# Nanobody substitutions against a NIPSNAP domain protein

The target is a NIPSNAP domain-containing protein from Actinomycetes, possibly one domain of a longer chain.

Target sequence: MIAELRFYTITPGHTQALLDQFTNTSLPLFAKHGIAAGGPWLRRLTKGEQLVYLLEFADEDDRQRRWTAFREDPEWREVVASGAGQVPHVAGSEIVELIR

Starting nanobody: QVQLVESGGGLVQPGGSLRLSCAASGFDFSDSYMNWYRQVPGQGLEWVTSIDDEGKIKYADSVKGRFTVSRDNPKSTVSLQMNSLKPEDTGVYYCMAFDLRRDGSYHWGQGTQVTVSS

Here is the predicted structure of the unmutated complex.
Amino acid sequence: MIAELRFYTITPGHTQALLDQFTNTSLPLFAKHGIAAGGPWLRRLTKGEQLVYLLEFADEDDRQRRWTAFREDPEWREVVASGAGQVPHVAGSEIVELIR
Amino acid sequence: QVQLVESGGGLVQPGGSLRLSCAASGFDFSDSYMNWYRQVPGQGLEWVTSIDDEGKIKYADSVKGRFTVSRDNPKSTVSLQMNSLKPEDTGVYYCMAFDLRRDGSYHWGQGTQVTVSS
Repeated sequence: MIAELRFYTITPGHTQALLDQFTNTSLPLFAKHGIAAGGPWLRRLTKGEQLVYLLEFADEDDRQRRWTAFREDPEWREVVASGAGQVPHVAGSEIVELIR
Repeated sequence: QVQLVESGGGLVQPGGSLRLSCAASGFDFSDSYMNWYRQVPGQGLEWVTSIDDEGKIKYADSVKGRFTVSRDNPKSTVSLQMNSLKPEDTGVYYCMAFDLRRDGSYHWGQGTQVTVSS
């Protein structure tokens, strides 16, 4: 089992917008592609917040297959395209890989 | 480690040209959406242009016809040709990558200064 613990640094003022996008768009897309998701959680920082969530994969082949399908999904690509011309909700990211 | 390094900024007179370059490493560049943003003095961050992994391009209205974005996937670079520069184009220009595959997140360069002044 491989897990990705993901941290998104939230653009100031964008917390609710990012939570809405994650709940209404990201989580359904993860489910569509069979990616088990945990969270989301908010992590408070000295200045600002992070969105934290967990993704799980059976093994490396499963992870590569799921992410490839996700990247090619026209629904996901439209989400990314519709964000063009806007200040992004995410100002930075970190991924921690966990293995069992 | 992901890195984006912008270059090509400088001082130029109104009507002049500059070519910015952004060198990328540490991620699958060919699977990314590449973007240029600018921080204009006295304003917030402003989107300039995007070029997706298939080469589809969008521009802000304020730069259409003057700016041209391009990408070179073998060299992992994105470039911004800026022509007919105006004082209002002055700012710090940032390259930003959105990794469609593994990160699902945004990677930013450190920026390059563009100053348009007589």

Numbering runs sequentially along each chain, not by an antibody scheme. All structures and changes in binding are computed, and none has been checked by experiment.

The starting nanobody meets a target helix with its D31 and D53, which form salt bridges to target R71 and, for D53, R77. Binder Y33, F98 and L100 gather around target V80. Framework residues Y37, W47 and W108 cover the target stretch from A84 to A91, while CDR3 reaches the target strand carrying E4, R6 and Y8.

Every substitution is in the nanobody and is compared with the parent sequence, the best design up to that round.

## Round 1: D103G/G104M

D103G/G104M is predicted to be helpful and becomes the parent sequence. The backbone hydrogen bond to target Y8 passes from position 103 to 104, and G103 makes its own to target R6. Where glycine only grazed Y8, M104 lies against target Y8, S26, F30 and W76. Filling this largely aromatic patch plausibly helps, though the two substitutions cannot be credited separately.

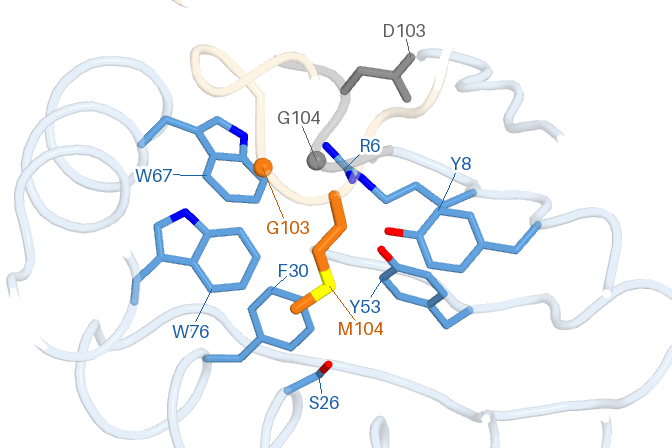
D103G/G104M near target R6, Y8, F30 and W76, with old side chains gray, new ones orange and target residues blue. In every panel, a dashed line is a polar contact in that particular model; some don't hold up in repeat predictions, and the text doesn't count them.

## Round 2: R101D/Y106N

The calculation disfavors R101D/Y106N, and the pair is dropped. Binder R101 sat near the like-charged target R71, while Y106 rested on target Y8, V90 and S93. The variant cannot be placed reliably, so its contacts are unknown. Losing the aromatic ring may matter, but either substitution could be responsible.

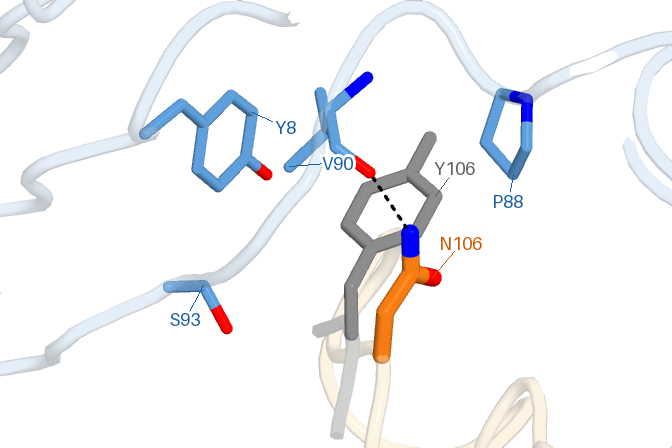
Y106N beside target Y8, P88, V90 and S93.

## Round 3: E54P

E54P scores below the parent sequence and is discarded. Glutamate only brushed target R77, and proline makes no lasting contact. Neighboring binder D53 also loses its salt bridge to R77, suggesting that proline's rigid backbone disturbs CDR2.

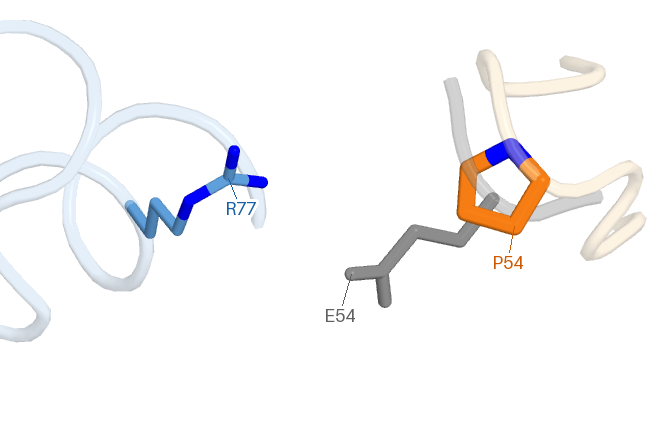
E54P near target R77.

## Round 4: L100Y

L100Y is predicted to be harmful and is not kept. Leucine lay against target R71, and tyrosine extends that contact to target W76 and V80. The added contacts do not explain the decline, although the ring may fit awkwardly here.

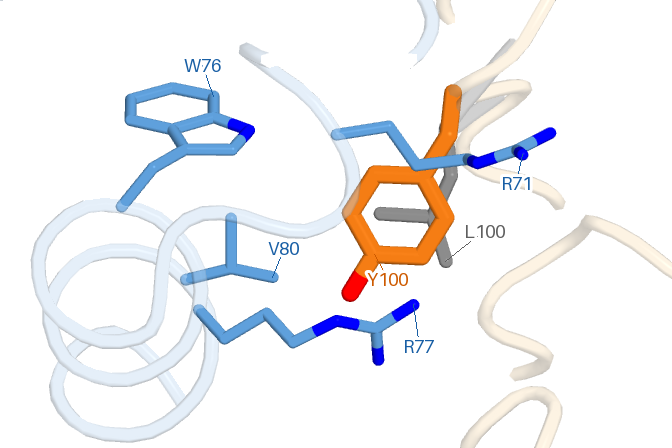
L100Y among target R71, W76, R77 and V80.

## Round 5: S105A

S105A is predicted to be harmless but no better, so serine stays. Serine skimmed target R6, Y8, S93 and I95, and alanine still skims the last two. The hydroxyl appears to contribute little.

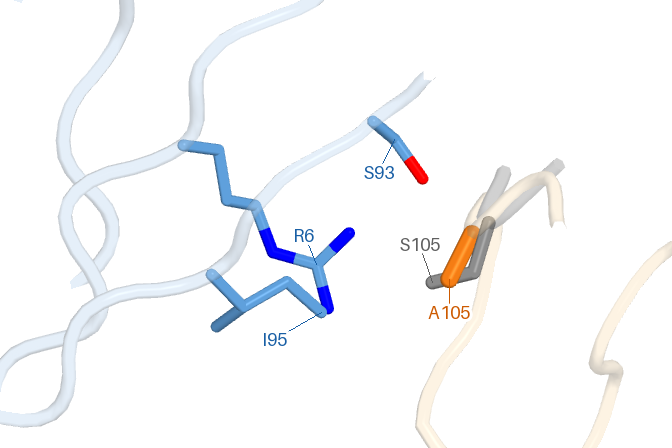
S105A near target R6, S93 and I95.

## Round 6: Y106F

Y106F scores about level with the parent sequence, which stands. Phenylalanine retains the contacts with target Y8, V90 and S93, including the backbone hydrogen bond to S93. Binder F98 and W108 lose contact with target W76 and A91 respectively, at no evident cost. The ring seems to matter more than its hydroxyl.

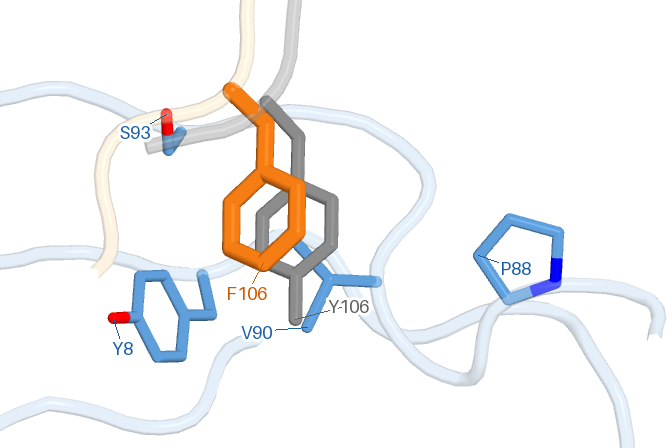
Y106F beside target Y8, P88, V90 and S93.

## Round 7: S50D

S50D is predicted to destabilize the complex and is set aside. Both residues make only glancing contact with target A84, so the contacts offer no explanation. Possibly the carboxylate is partly shielded from water without a positive partner.

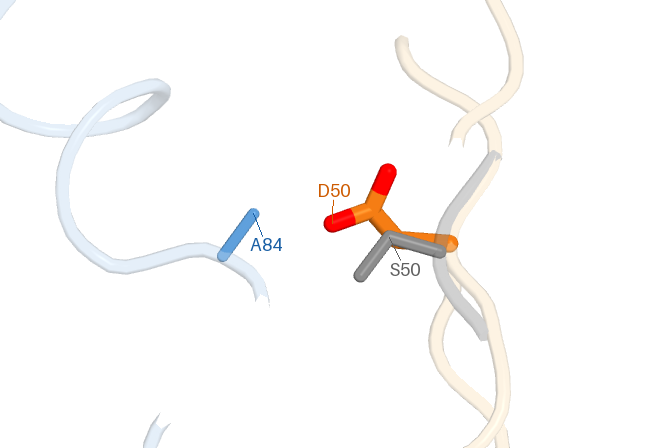
S50D near target A84.

## Round 8: Y33F/E54G

The calculation is indifferent to Y33F/E54G, and the parent sequence is retained. Phenylalanine covers target V80 as tyrosine did, while G54 gives up a faint contact with target R77. Tolerance of glycine here suggests that the trouble in round 3 came from proline itself.

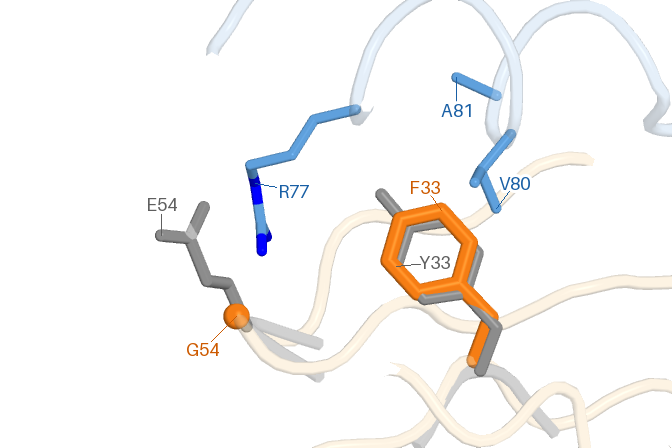
Y33F/E54G near target R77, V80 and A81.

## Round 9: R101S

R101S is favored by the calculation and carried forward. Arginine held a positive charge near target R71, whereas S101 forms a backbone hydrogen bond to that residue. Binder R102 gains contact with target W67, and binder M104 trades target F30 for V80, although F98 leaves target W76. Relieved repulsion and a resettled loop may both contribute.

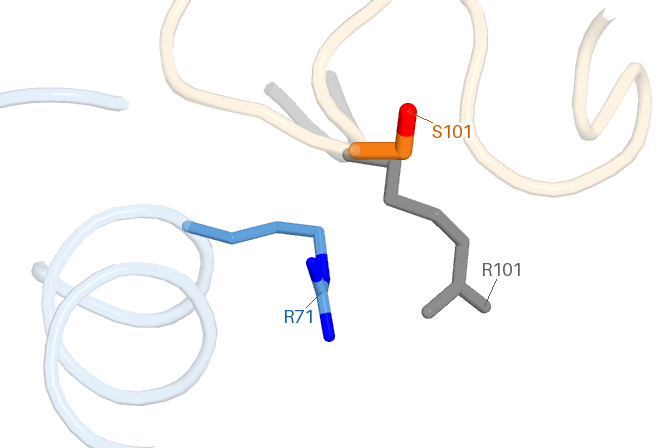
R101S beside target R71.

## Round 10: Y33W

Y33W is predicted to stabilize the complex and joins the parent sequence. Tyrosine contacted target V80, and tryptophan spans both V80 and A81. Binder Y106 also reaches target P88. The broader ring probably covers these small nonpolar helix residues more completely.

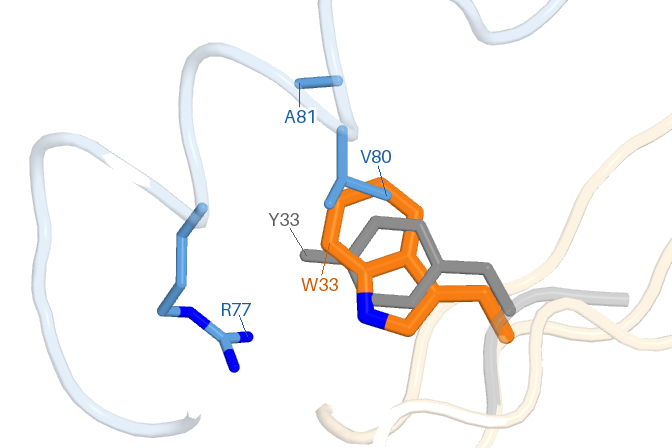
Y33W against target R77, V80 and A81.

## Round 11: R102I

R102I scores far below the parent sequence and is rejected. Isoleucine keeps the backbone hydrogen bond to target R6 and meets target I95, but loses arginine's salt bridge to target E4 and its contact with target W67. Binder L100 and M104 also leave target V80. Arginine's interactions apparently outweigh its closeness to the positive target R63.

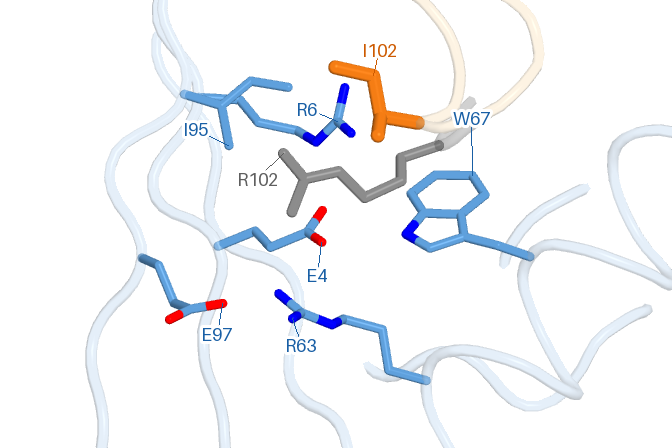
R102I among target E4, R6, R63, W67, I95 and E97.

## Round 12: M96W

The calculation strongly disfavors M96W, so methionine remains. Tryptophan turns a marginal contact with target P88 into a firm one. Despite some gains elsewhere, binder S101 loses its hydrogen bond to target R71, R102 leaves target W67, and M104 leaves target V80. Bulk at the base of CDR3 may displace the rest of the loop.

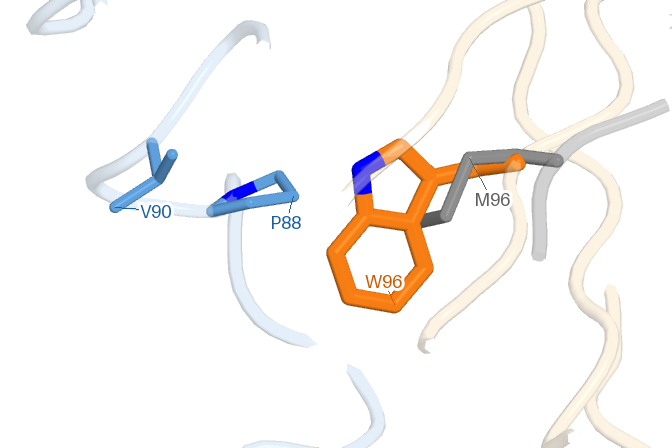
M96W beside target P88 and V90.

## Round 13: F98Y/L100R

F98Y/L100R is predicted to be very harmful and is dropped. Y98 keeps the contact with target V80 and adds a hydrogen bond to target W76. R100 gives up leucine's contact with V80, hydrogen-bonds to the backbone of target R71 and forms a salt bridge with target E72. It also brings positive charge near target R71 and R77. That repulsion could outweigh the new bonds, though neither substitution is tested alone.

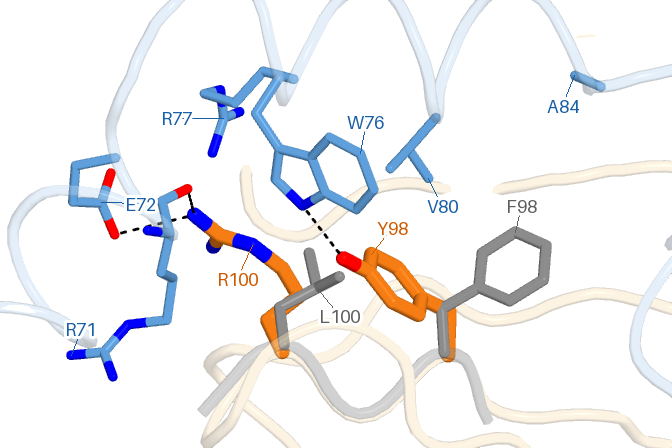
F98Y/L100R among target R71, E72, W76, R77 and V80.

## Round 14: S105W

S105W scores below the parent sequence and goes no further. Tryptophan presses against target I95, which serine only skimmed, but binder L100 loses target V80 and Y106 loses target P88. Since alanine was tolerated, this position seems to prefer a small side chain.

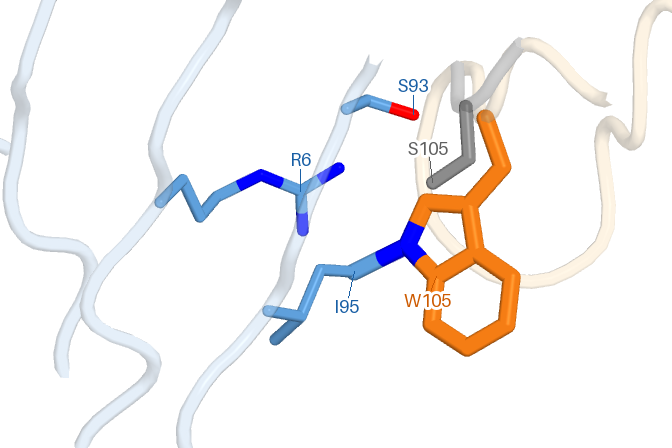
S105W near target R6, S93 and I95.

## Round 15: S101Q

S101Q is predicted to destabilize the complex greatly and is not adopted. Glutamine preserves the backbone hydrogen bond to target R71, and the only loss is between binder Y106 and target P88. The contacts hardly account for so large a drop.

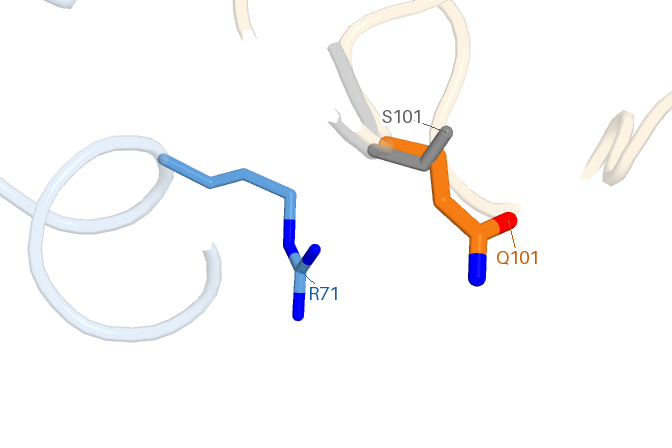
S101Q beside target R71.

## Round 16: S101G

S101G is heavily disfavored by the calculation, and serine stays. Glycine loses the hydrogen bond to target R71 and merely grazes target W67. Binder R102, M104 and Y106 lose the contacts gained in rounds 9 and 10, despite gains at target A91 and S93. Removing positive charge at 101 is evidently not enough: serine may support a loop shape that neither glycine nor glutamine does.

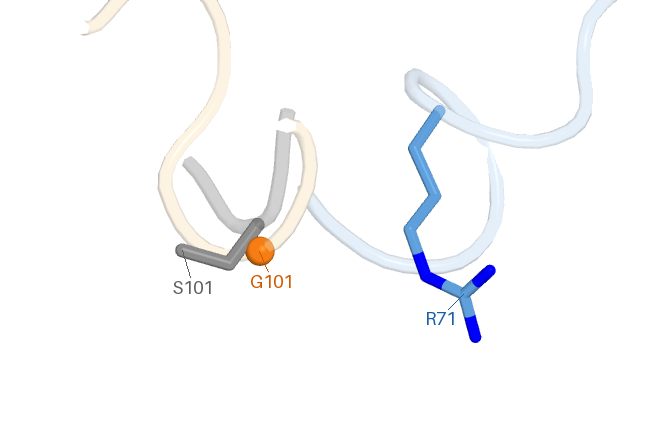
S101G near target R71.

## Round 17: L100V/S101E

L100V/S101E scores far below the parent sequence and is discarded. Valine loses leucine's hold on target R71 and V80. Glutamate forms no salt bridge with R71 and loses serine's hydrogen bond, instead brushing target R6 and I95. Binder R102 also parts from target E4. CDR3 appears to rearrange, and either substitution could be the cause.

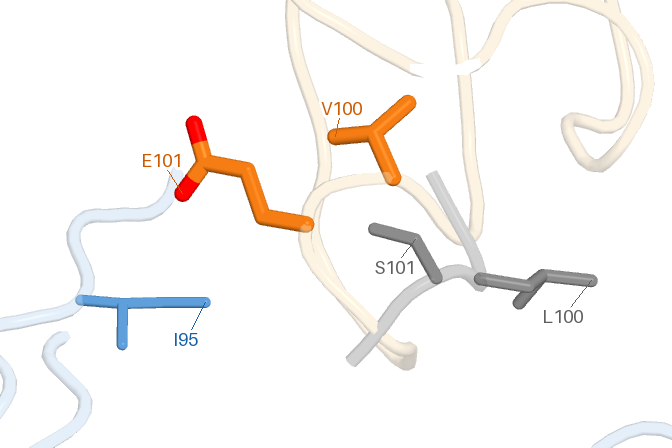
L100V/S101E near target I95, with the old binder laid onto the new pose.

## Round 18: F98L

F98L is predicted to be helpful and enters the parent sequence. Phenylalanine lay against target V80, which leucine only just reaches. Lighter contact does not itself explain the gain, but a smaller residue may ease crowding where binder W33, L100 and M104 converge.

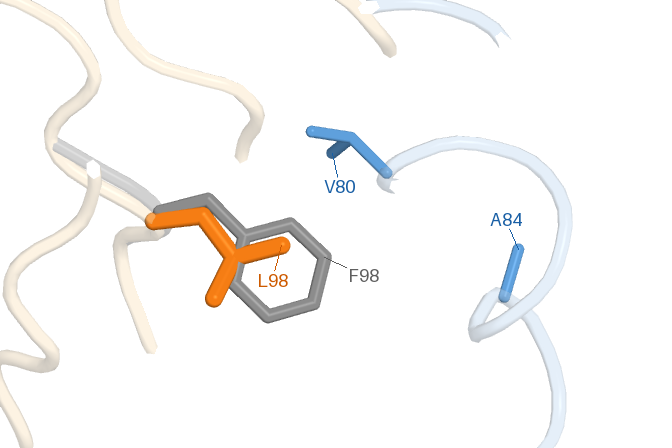
F98L near target V80 and A84.

## Round 19: W33F/G103S

The calculation strongly disfavors W33F/G103S, leaving the parent sequence unchanged. F33 keeps target V80 but exchanges A81 for R77. Where glycine made only light contacts, S103 meets target W67 and forms a backbone hydrogen bond to target R6. Alongside some gains elsewhere, binder L100 loses target R71 and V80, and R102 loses its salt bridge to target E4. These losses may explain the drop, but cannot be assigned to one substitution.

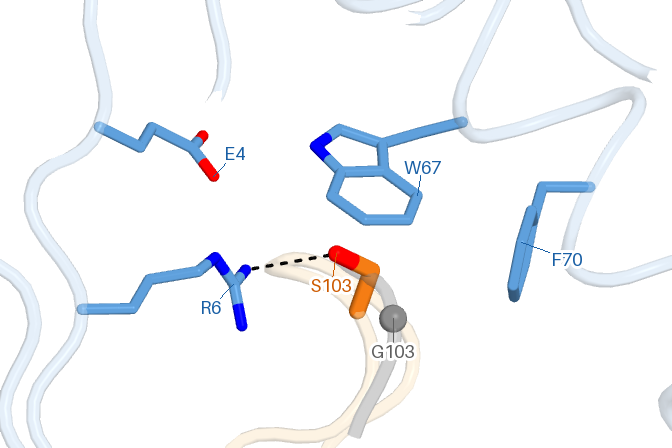
G103S among target E4, R6, W67 and F70.

## The resulting design

The best design, from round 18, carries Y33W/F98L/R101S/D103G/G104M. It scores far above the starting nanobody, and its interface is predicted with confidence.

Final nanobody: QVQLVESGGGLVQPGGSLRLSCAASGFDFSDSWMNWYRQVPGQGLEWVTSIDDEGKIKYADSVKGRFTVSRDNPKSTVSLQMNSLKPEDTGVYYCMALDLSRGMSYHWGQGTQVTVSS

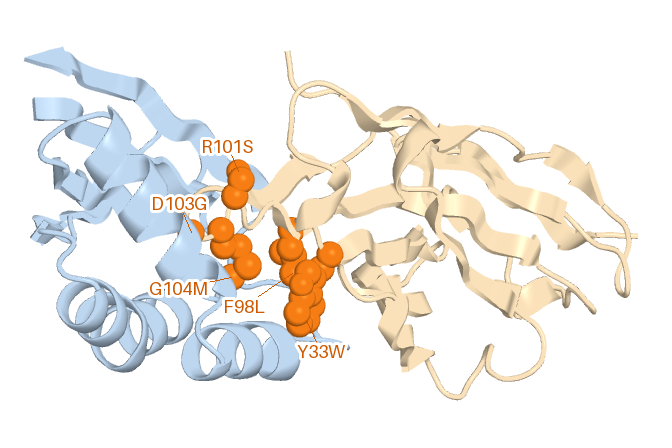
The whole final complex, with the target pale blue, the binder pale orange and side chains that differ from the start as orange spheres.

## What this target wants from a binder

The predictions favor nonpolar cover over target W76, V80 and A81, supplied by a broad tryptophan at binder position 33, leucine at 100 and methionine at 104. Beside them, leucine is preferred to phenylalanine at 98. An aromatic ring at 106 lies across target Y8 and V90, while framework Y37, W47 and W108 hold the target stretch from G85 to A91.

Charges in the best model are complementary: binder D31, D53 and E54 face target R71 and R77, and binder R102 pairs with target E4. Serine is the favored residue at 101, and small residues fit at 105. Glycine at 103 accompanies every improvement but is never tested alone.

The calculations argue against positive charge near target R71, replacing binder R102 with isoleucine, large aromatics at 96, 100 or 105, proline at 54 and aspartate at 50. An added contact is often a poor trade when the rest of CDR3 loses its own.